Side-chain swaps in a minibinder against a Knr4/Smi1-like protein

The target is a Knr4/Smi1-like domain-containing protein from Pseudoduganella lutea, or possibly one domain of it. Its site spans strands and loops, with acidic side chains set around valines, a tyrosine and a glycine-rich turn.

Target sequence: MPNDMKFSSPDRKITESDINSVEATIGLLFPSVLRRQYLQSNGGVPEPYVYEDACIDTVVCEFIPIISDRGRCTAVSMYQNLVLDKGIVFLSYFPFAIDGGGDYFFADCSTEIAEVSFFSGELRSLIPLSIGISEFWMKLKPE

Starting binder, 71 residues: MRERTVAELFEALAEIAERADARGHFTPEDKRAQHALHAEVRRQAPDVDLAPGQSPSDPDYYRAQRERYRR

The predicted pose of the binder on its target:
């Protein structure tokens, strides 16, 4: 099977030690599949980028970096705001990507496969996609 | 037709965001149009951050960026 997904415009390269520090700061351990993603690409714009299934049809705008030298908000600050402060999802859910309309994809870090859910601001509800993050990457398609 | 300037691209992004805000959501077509405009902005102005924390769905953000790129 070809693995032809790529990321453009990632933030700075990060190390295992950087990831360990993030985990300690937020009190959440990343599943191995998500940790490898951040080691390979700290954020970035995916290609391909369309996610479509029976429940949602959207564009993945960006995978969000966990550390940034560009003075932008990171997935850590989004976790602190959306999960710790506002409590819109369970504590094990980590926001790893955002769609074109500003809604978030969450990975359930209590699962080995990092199960993916989409929080719809329109519906004010979490929509489980019933796949792990590796399968989510494989399901992204071109327009 | 000539290639749009960065400022013109930001105005187009602001217009999509305004329509989506008036509707109450982004349609799939809005998201695709936004993605194409984001790609062209990144090509012409690679230092701009179009991602979360700077609110890529906010027309005021896009119009502020438009003013930075006017000549």
């Amino acid at each position: 099977m070809p693995n032809d997904m790529k990321f453009s415009s990632p933030d700075r390269k990060i190390t295992e030690s950087d990831i360990n520090s993030v985990e300690a700061t937020i009190g959440l351990l990343f599943p191995s599949v998500l940790r490898r993603q951040y080691l390979q690409s700290n954020g970035g714009v995916p290609e391909p980028y369309v996610y479509e299934d029976a429940c949602i049809d959207t564009v993945v705008c960006e995978f969000i970096p966990i550390i940034s030298d560009r003075g932008r908000c990171t997935a850590v600050s989004m976790y602190q705001n959306l999960v710790l402060d506002k409590g819109i999802v369970f504590l094990s859910y980590f926001p790893f990507a955002i769609d074109g309309g500003g809604d978030y994809f969450f990975a359930d870090c209590s699962t080995e496969i990092a199960e993916v859910s989409f929080f719809s601001g329109e519906l004010r509800s979490l929509i489980p996609l019933s796949i792990g993050i590796s399968e989510f990457w494989m399901k992204l398609k071109p327009e | 037709m000539r290639e749009r300037t960065v400022a013109e691209l930001f105005e187009a992004l602001a217009e999509i965001a305004e329509r989506a805000d008036a509707r109450g959501h982004f349609t799939p077509e809005d998201k695709r149009a936004q993605h194409a405009l984001h790609a062209e902005v990144r090509r012409q102005a690679p230092d701009v951050d179009l991602a979360p924390g700077q609110s890529p769905s906010d027309p005021d953000y896009y119009r502020a960026q438009r003013e930075r790129y006017r000549r």

The binder initially docks mainly through its second helix. There K31 forms a salt bridge with target D99, R32 pairs with target D57 and E143, Q34 hydrogen-bonds to the backbone of target G100, and H35 rests on target Y49 and V59. All the structures and changes in binding described here are computed, not measured. Each candidate is made from the incumbent, the best design so far, and compared with it.

Candidate 1. H25K leaves predicted affinity essentially unchanged. Lysine lies against target E122 just as the loop histidine does, without forming a salt bridge. Elsewhere, binder R32 loses its pairing with target D57. The starting design remains the incumbent.

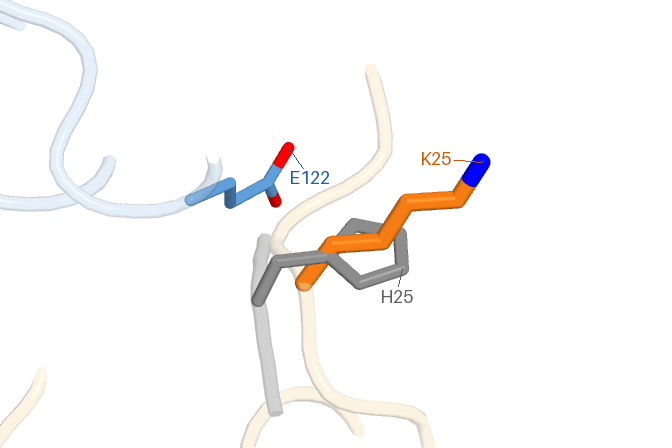
H25K beside target E122, with the old side chain gray, the new one orange and target residues blue. Only one of the repeated predictions is pictured each time, with dashes for its possible hydrogen bonds; the text goes by what most predictions agree on, which may be fewer bonds.

Candidate 2. P28A+K31L is predicted to bind far more weakly. In the incumbent, P28 touches target D57, while K31 hydrogen-bonds to target T58, lies along V59 and G100, and pairs with D99. The candidate has no reliable docking. Losing the lysine's charge is a plausible cause, but the two swaps cannot be separated here.

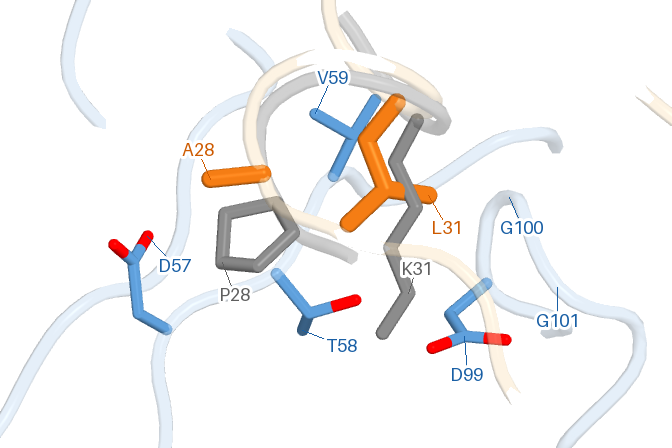
P28A+K31L laid onto the incumbent's pose, with target D57, T58, V59 and D99 to G101.

Candidate 3. With K31R, predicted affinity decreases sharply, and the binder cannot be placed with confidence. Arginine keeps the positive charge, so the space between target T58 and D99 seems to require lysine's slimmer shape as well.

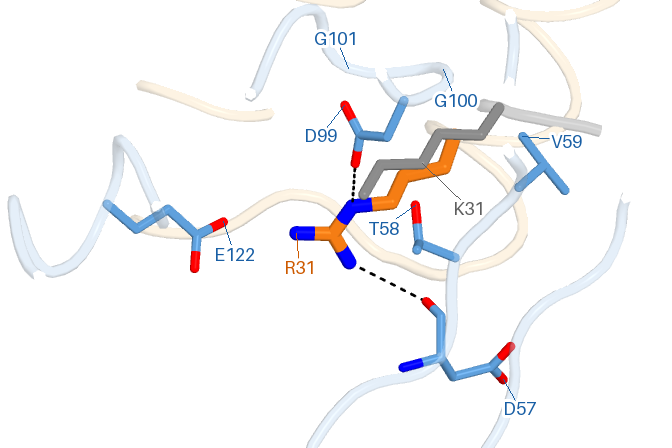
K31R among target residues including T58, V59, D99 and G100.

Candidate 4. R32H is about level with the incumbent by the score and is not kept. Histidine gives up the salt bridges to target D57 and E143, but hydrogen-bonds to E143 and touches V59. Either these contacts compensate, or the bridges contribute little.

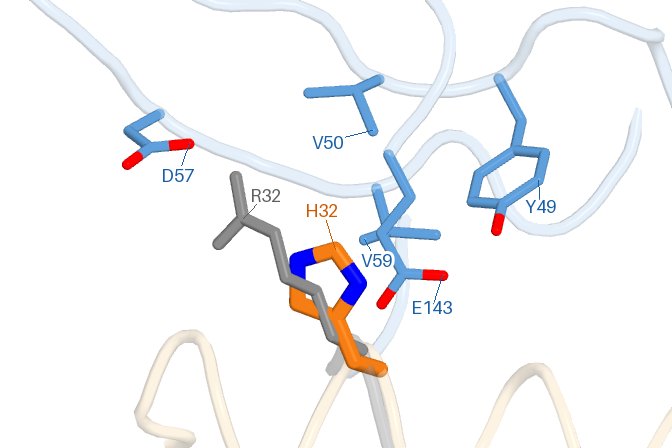
R32H with target Y49, V50, D57, V59 and E143.

Candidate 5. F26L brings a large decrease in predicted affinity. The binder's loop phenylalanine lies on target G101, and with leucine no dependable pose emerges. Glycine leaves its backbone exposed, and a flat ring probably covers that surface better than a branched side chain.

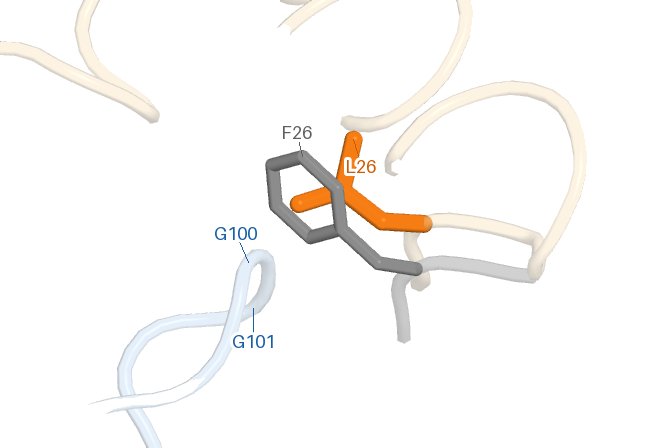
F26L beside target G100 and G101.

Candidate 6. H35A is inferior by the score. Alanine still touches target V59 but no longer reaches Y49, suggesting that the ring fills useful space. Neighboring contacts change too: binder K31 loses its hydrogen bond to target T58, and binder P28 leaves target D57.

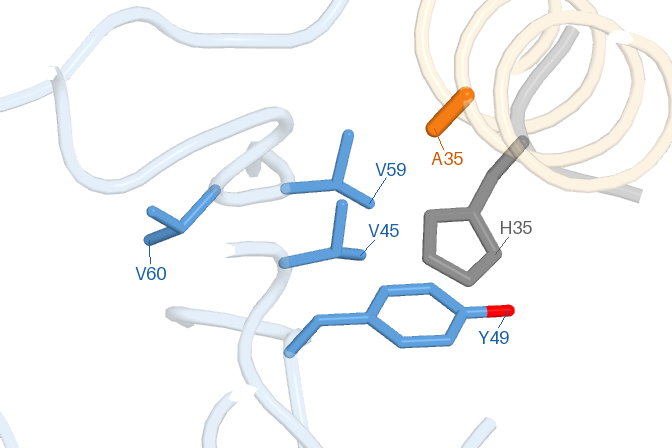
H35A facing target V45, Y49, V59 and V60.

Candidate 7. H35F is predicted to bind much more weakly. Phenylalanine keeps target Y49 and V59 and adds V45, V60 and C61, yet binder K31 loses its hydrogen bond to target T58, and binder D49 its salt bridge to target R72. Histidine's size and polarity may seat the helix in a way that extra hydrophobic contact cannot replace.

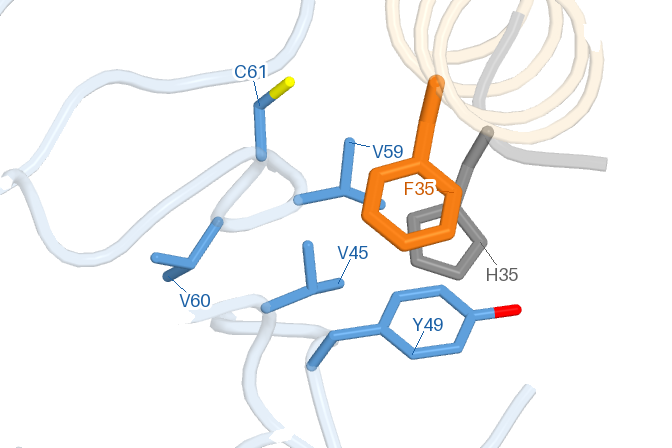
H35F with target V45, Y49, V59, V60 and C61.

Candidate 8. R32P is far inferior by the score. The arginine's pairings with target D57 and E143 are removed, and no convincing complex is found. Since histidine is tolerated without those bridges, the likelier cause is proline disrupting the helix's backbone hydrogen bonding.

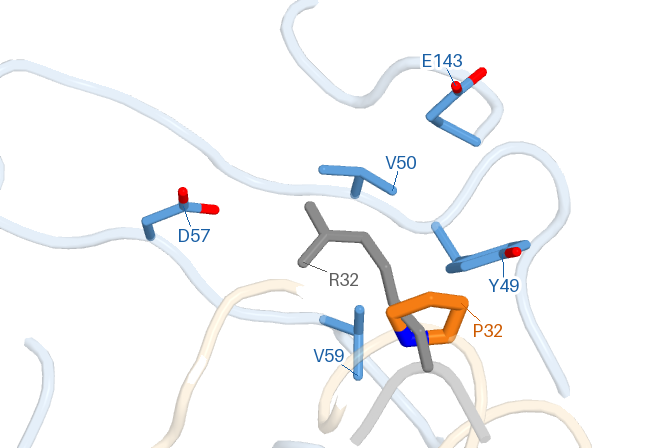
R32P near target Y49, V50, D57, V59 and E143.

Candidate 9. Predicted affinity decreases steeply with K31M, and the docking becomes uncertain. Methionine approximates lysine's shape but cannot form the salt bridge to target D99. Taken with the arginine result, this suggests that the position needs both charge and shape.

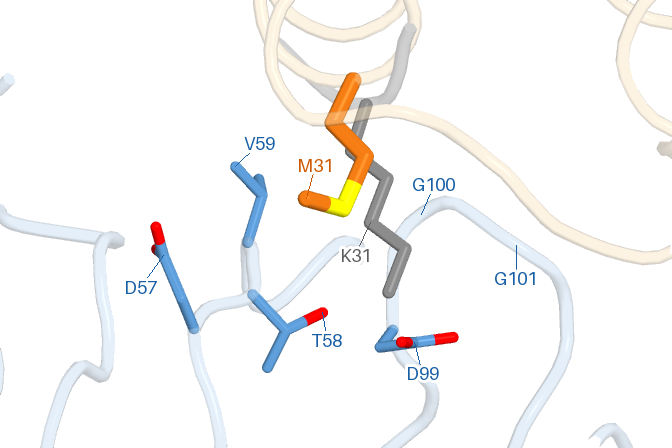
K31M laid onto the incumbent's pose, with target D57 to V59 and D99 to G101.

Candidate 10. With D49V, predicted affinity increases, and this becomes the incumbent. The binder's loop aspartate forms a salt bridge with target R72, whereas valine lies against both R70 and R72. Binder P52 also gains target E62, while binder R42 leaves target V45. Packing along the arginines' aliphatic stems may be worth more than an ion pair competing with water.

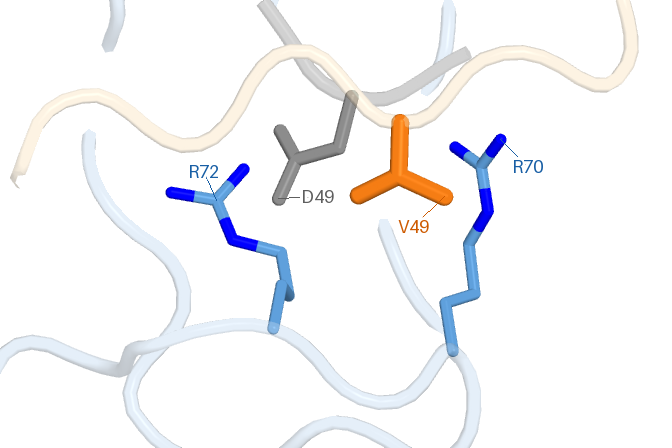
D49V beside target R70 and R72.

Candidate 11. H35E+P52N is predicted to bind far more weakly. The incumbent sets H35 on target Y49 and V59, and P52 on target E62 and I98; the candidate has no trustworthy pose. Glutamate may suit that largely nonpolar patch poorly, and asparagine may loosen the loop, but neither swap can be singled out.

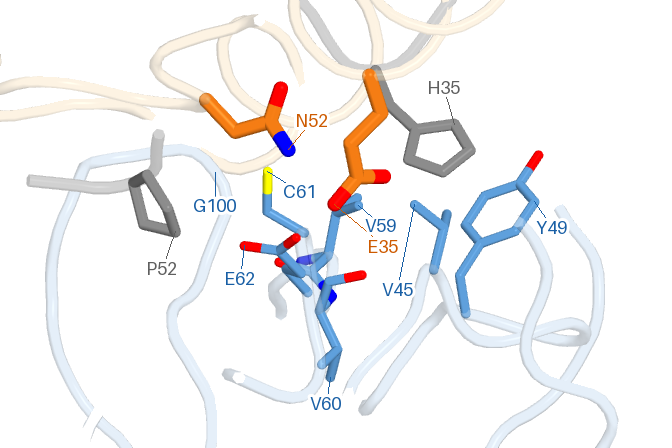
H35E+P52N laid onto the incumbent's pose, with target residues including Y49, V59 and E62.

Candidate 12. R32K+P56I is predicted to bind more tightly, and both swaps carry forward. K32 touches target E143 without arginine's salt bridges. In the binder's loop, P56 only grazes the target's glycine-rich turn, whereas isoleucine settles against target C61 and G100. Better filling of that surface is an attractive explanation, though neither swap is tested alone.

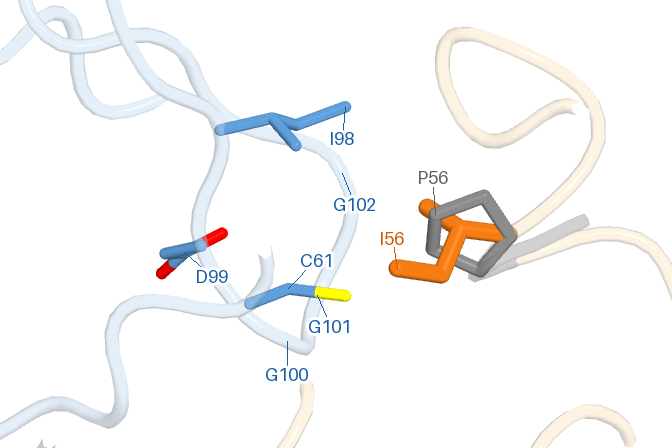
P56I with target C61 and I98 to G102.

Candidate 13. H25Y decreases predicted affinity. Tyrosine touches target E122 as histidine does, so the local contact does not explain the result. Farther off, binder K31 moves from target T58 and V59 toward G101 and D103, and binder K32 loses target E143.

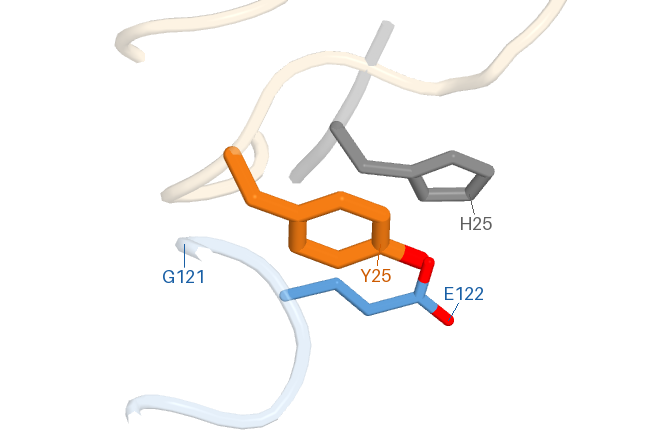
H25Y beside target G121 and E122.

Candidate 14. Q54E is superior by the score and becomes the incumbent. The loop glutamine only brushes target N81 and Y104, and glutamate has no persistent partner, but the binder shifts. Its R42 gains a hydrogen bond to the backbone of target C61, its K31 trades contacts with target T58 and V59 for packing against D99 and G101, and its K32 leaves target E143. The benefit appears indirect, and the K31 movement is an unlikely explanation by itself, since candidate 13 shows a similar one.

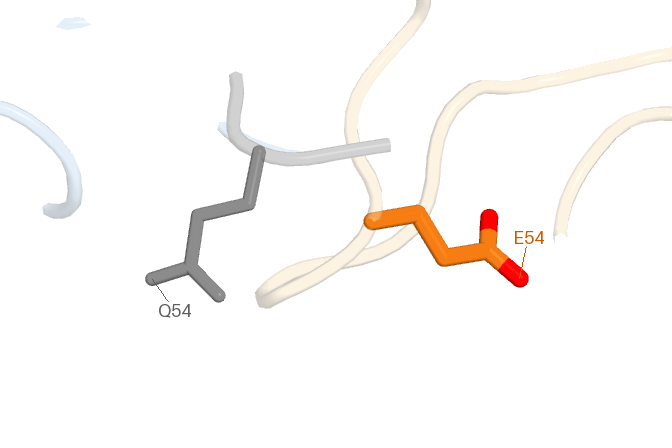
Q54E with the old binder laid onto the new pose and no target residue near enough to draw.

Candidate 15. For H25Y+P52I, predicted affinity decreases greatly. Y25 stays on target E122, while I52 meets target E62 instead of proline's partners, R72 and C73. Binder E54 gains a hydrogen bond to target N81, but those from binder R42 to target C61 and from the binder's P46 backbone to target R70 disappear. Either swap could contribute.

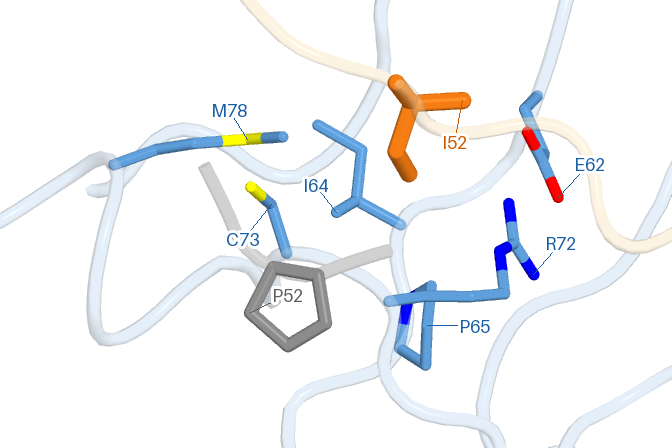
P52I with the old binder laid onto the new pose, near target residues including E62, R72 and C73.

Candidate 16. P52I alone is predicted to bind more weakly. Isoleucine exchanges target R72 and C73 for E62 and I98, and binder K31 returns toward target T58 and V59. Proline's rigidity may hold the loop in a more favorable position. The loss is milder than in candidate 15, suggesting that H25Y adds its own cost there.

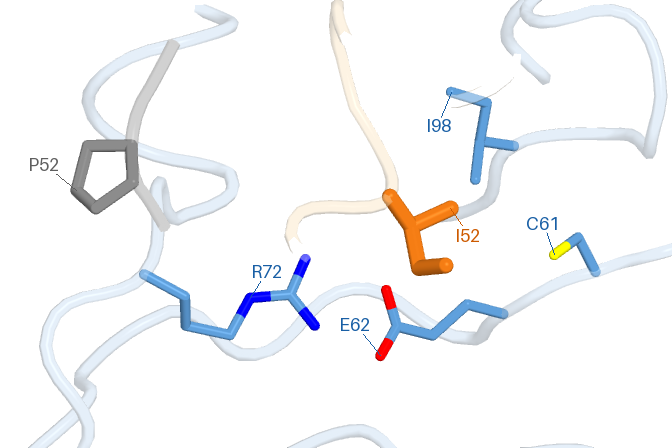
P52I with the old binder laid onto the new pose, beside target C61, E62, R72 and I98.

Candidate 17. K31R, now on the current incumbent, is far inferior by the score. Lysine lies along target G100 and G101 and pairs with D99 and D103. With arginine the binder docks differently, and the side chain instead touches target L84 and hydrogen-bonds to its backbone. Again, the broad guanidinium group seems not to fit lysine's place.

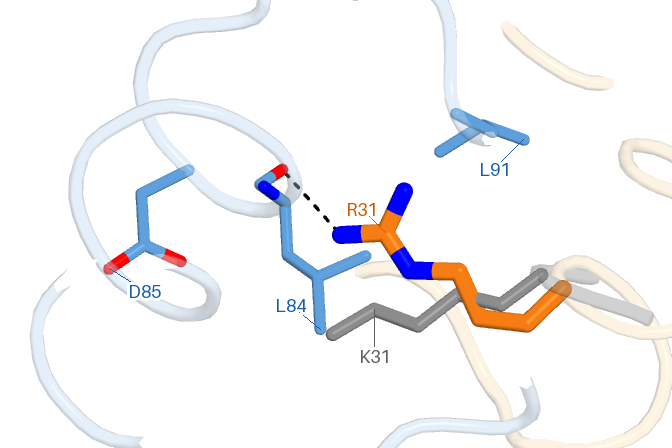
K31R with the old binder laid onto the new pose, near target L84, D85 and L91.

The best design is candidate 14, which carries R32K+D49V+Q54E+P56I. It has a confidently modelled interface and is predicted to bind far more tightly than the start.

Final binder: MRERTVAELFEALAEIAERADARGHFTPEDKKAQHALHAEVRRQAPDVVLAPGESISDPDYYRAQRERYRR

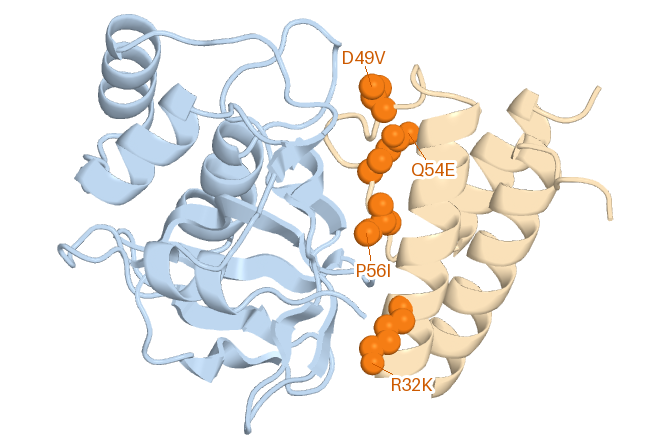
The final complex, with the target pale blue, the binder pale orange and side chains that differ from the start as orange spheres.

The predictions favor a binder that fits closely around the target's glycine-rich turn and its flanking aspartates. The clearest preference is lysine at binder position 31, paired with target D99 and D103. Around it belong the flat ring of F26 on target G101 and the polar ring of H35 on target Y49 and V59. Binder Q34 and R42 hydrogen-bond to the target's backbone, though neither is varied. Binder position 32 is more permissive, accepting arginine, histidine or, alongside I56, lysine.

In the binder's following loop, the predictions favor valine at 49 against target R72, proline at 52 against target R72 and C73, and glutamate at 54, apparently for an indirect effect. Isoleucine at 56, introduced together with K32, covers target C61, I98 and the turn. They disfavor arginine or methionine at binder position 31, proline at 32, leucine at 26, alanine or phenylalanine at 35, tyrosine at 25 and isoleucine at 52. On this surface, neither a conserved charge nor a larger hydrophobic contact is enough to preserve predicted affinity.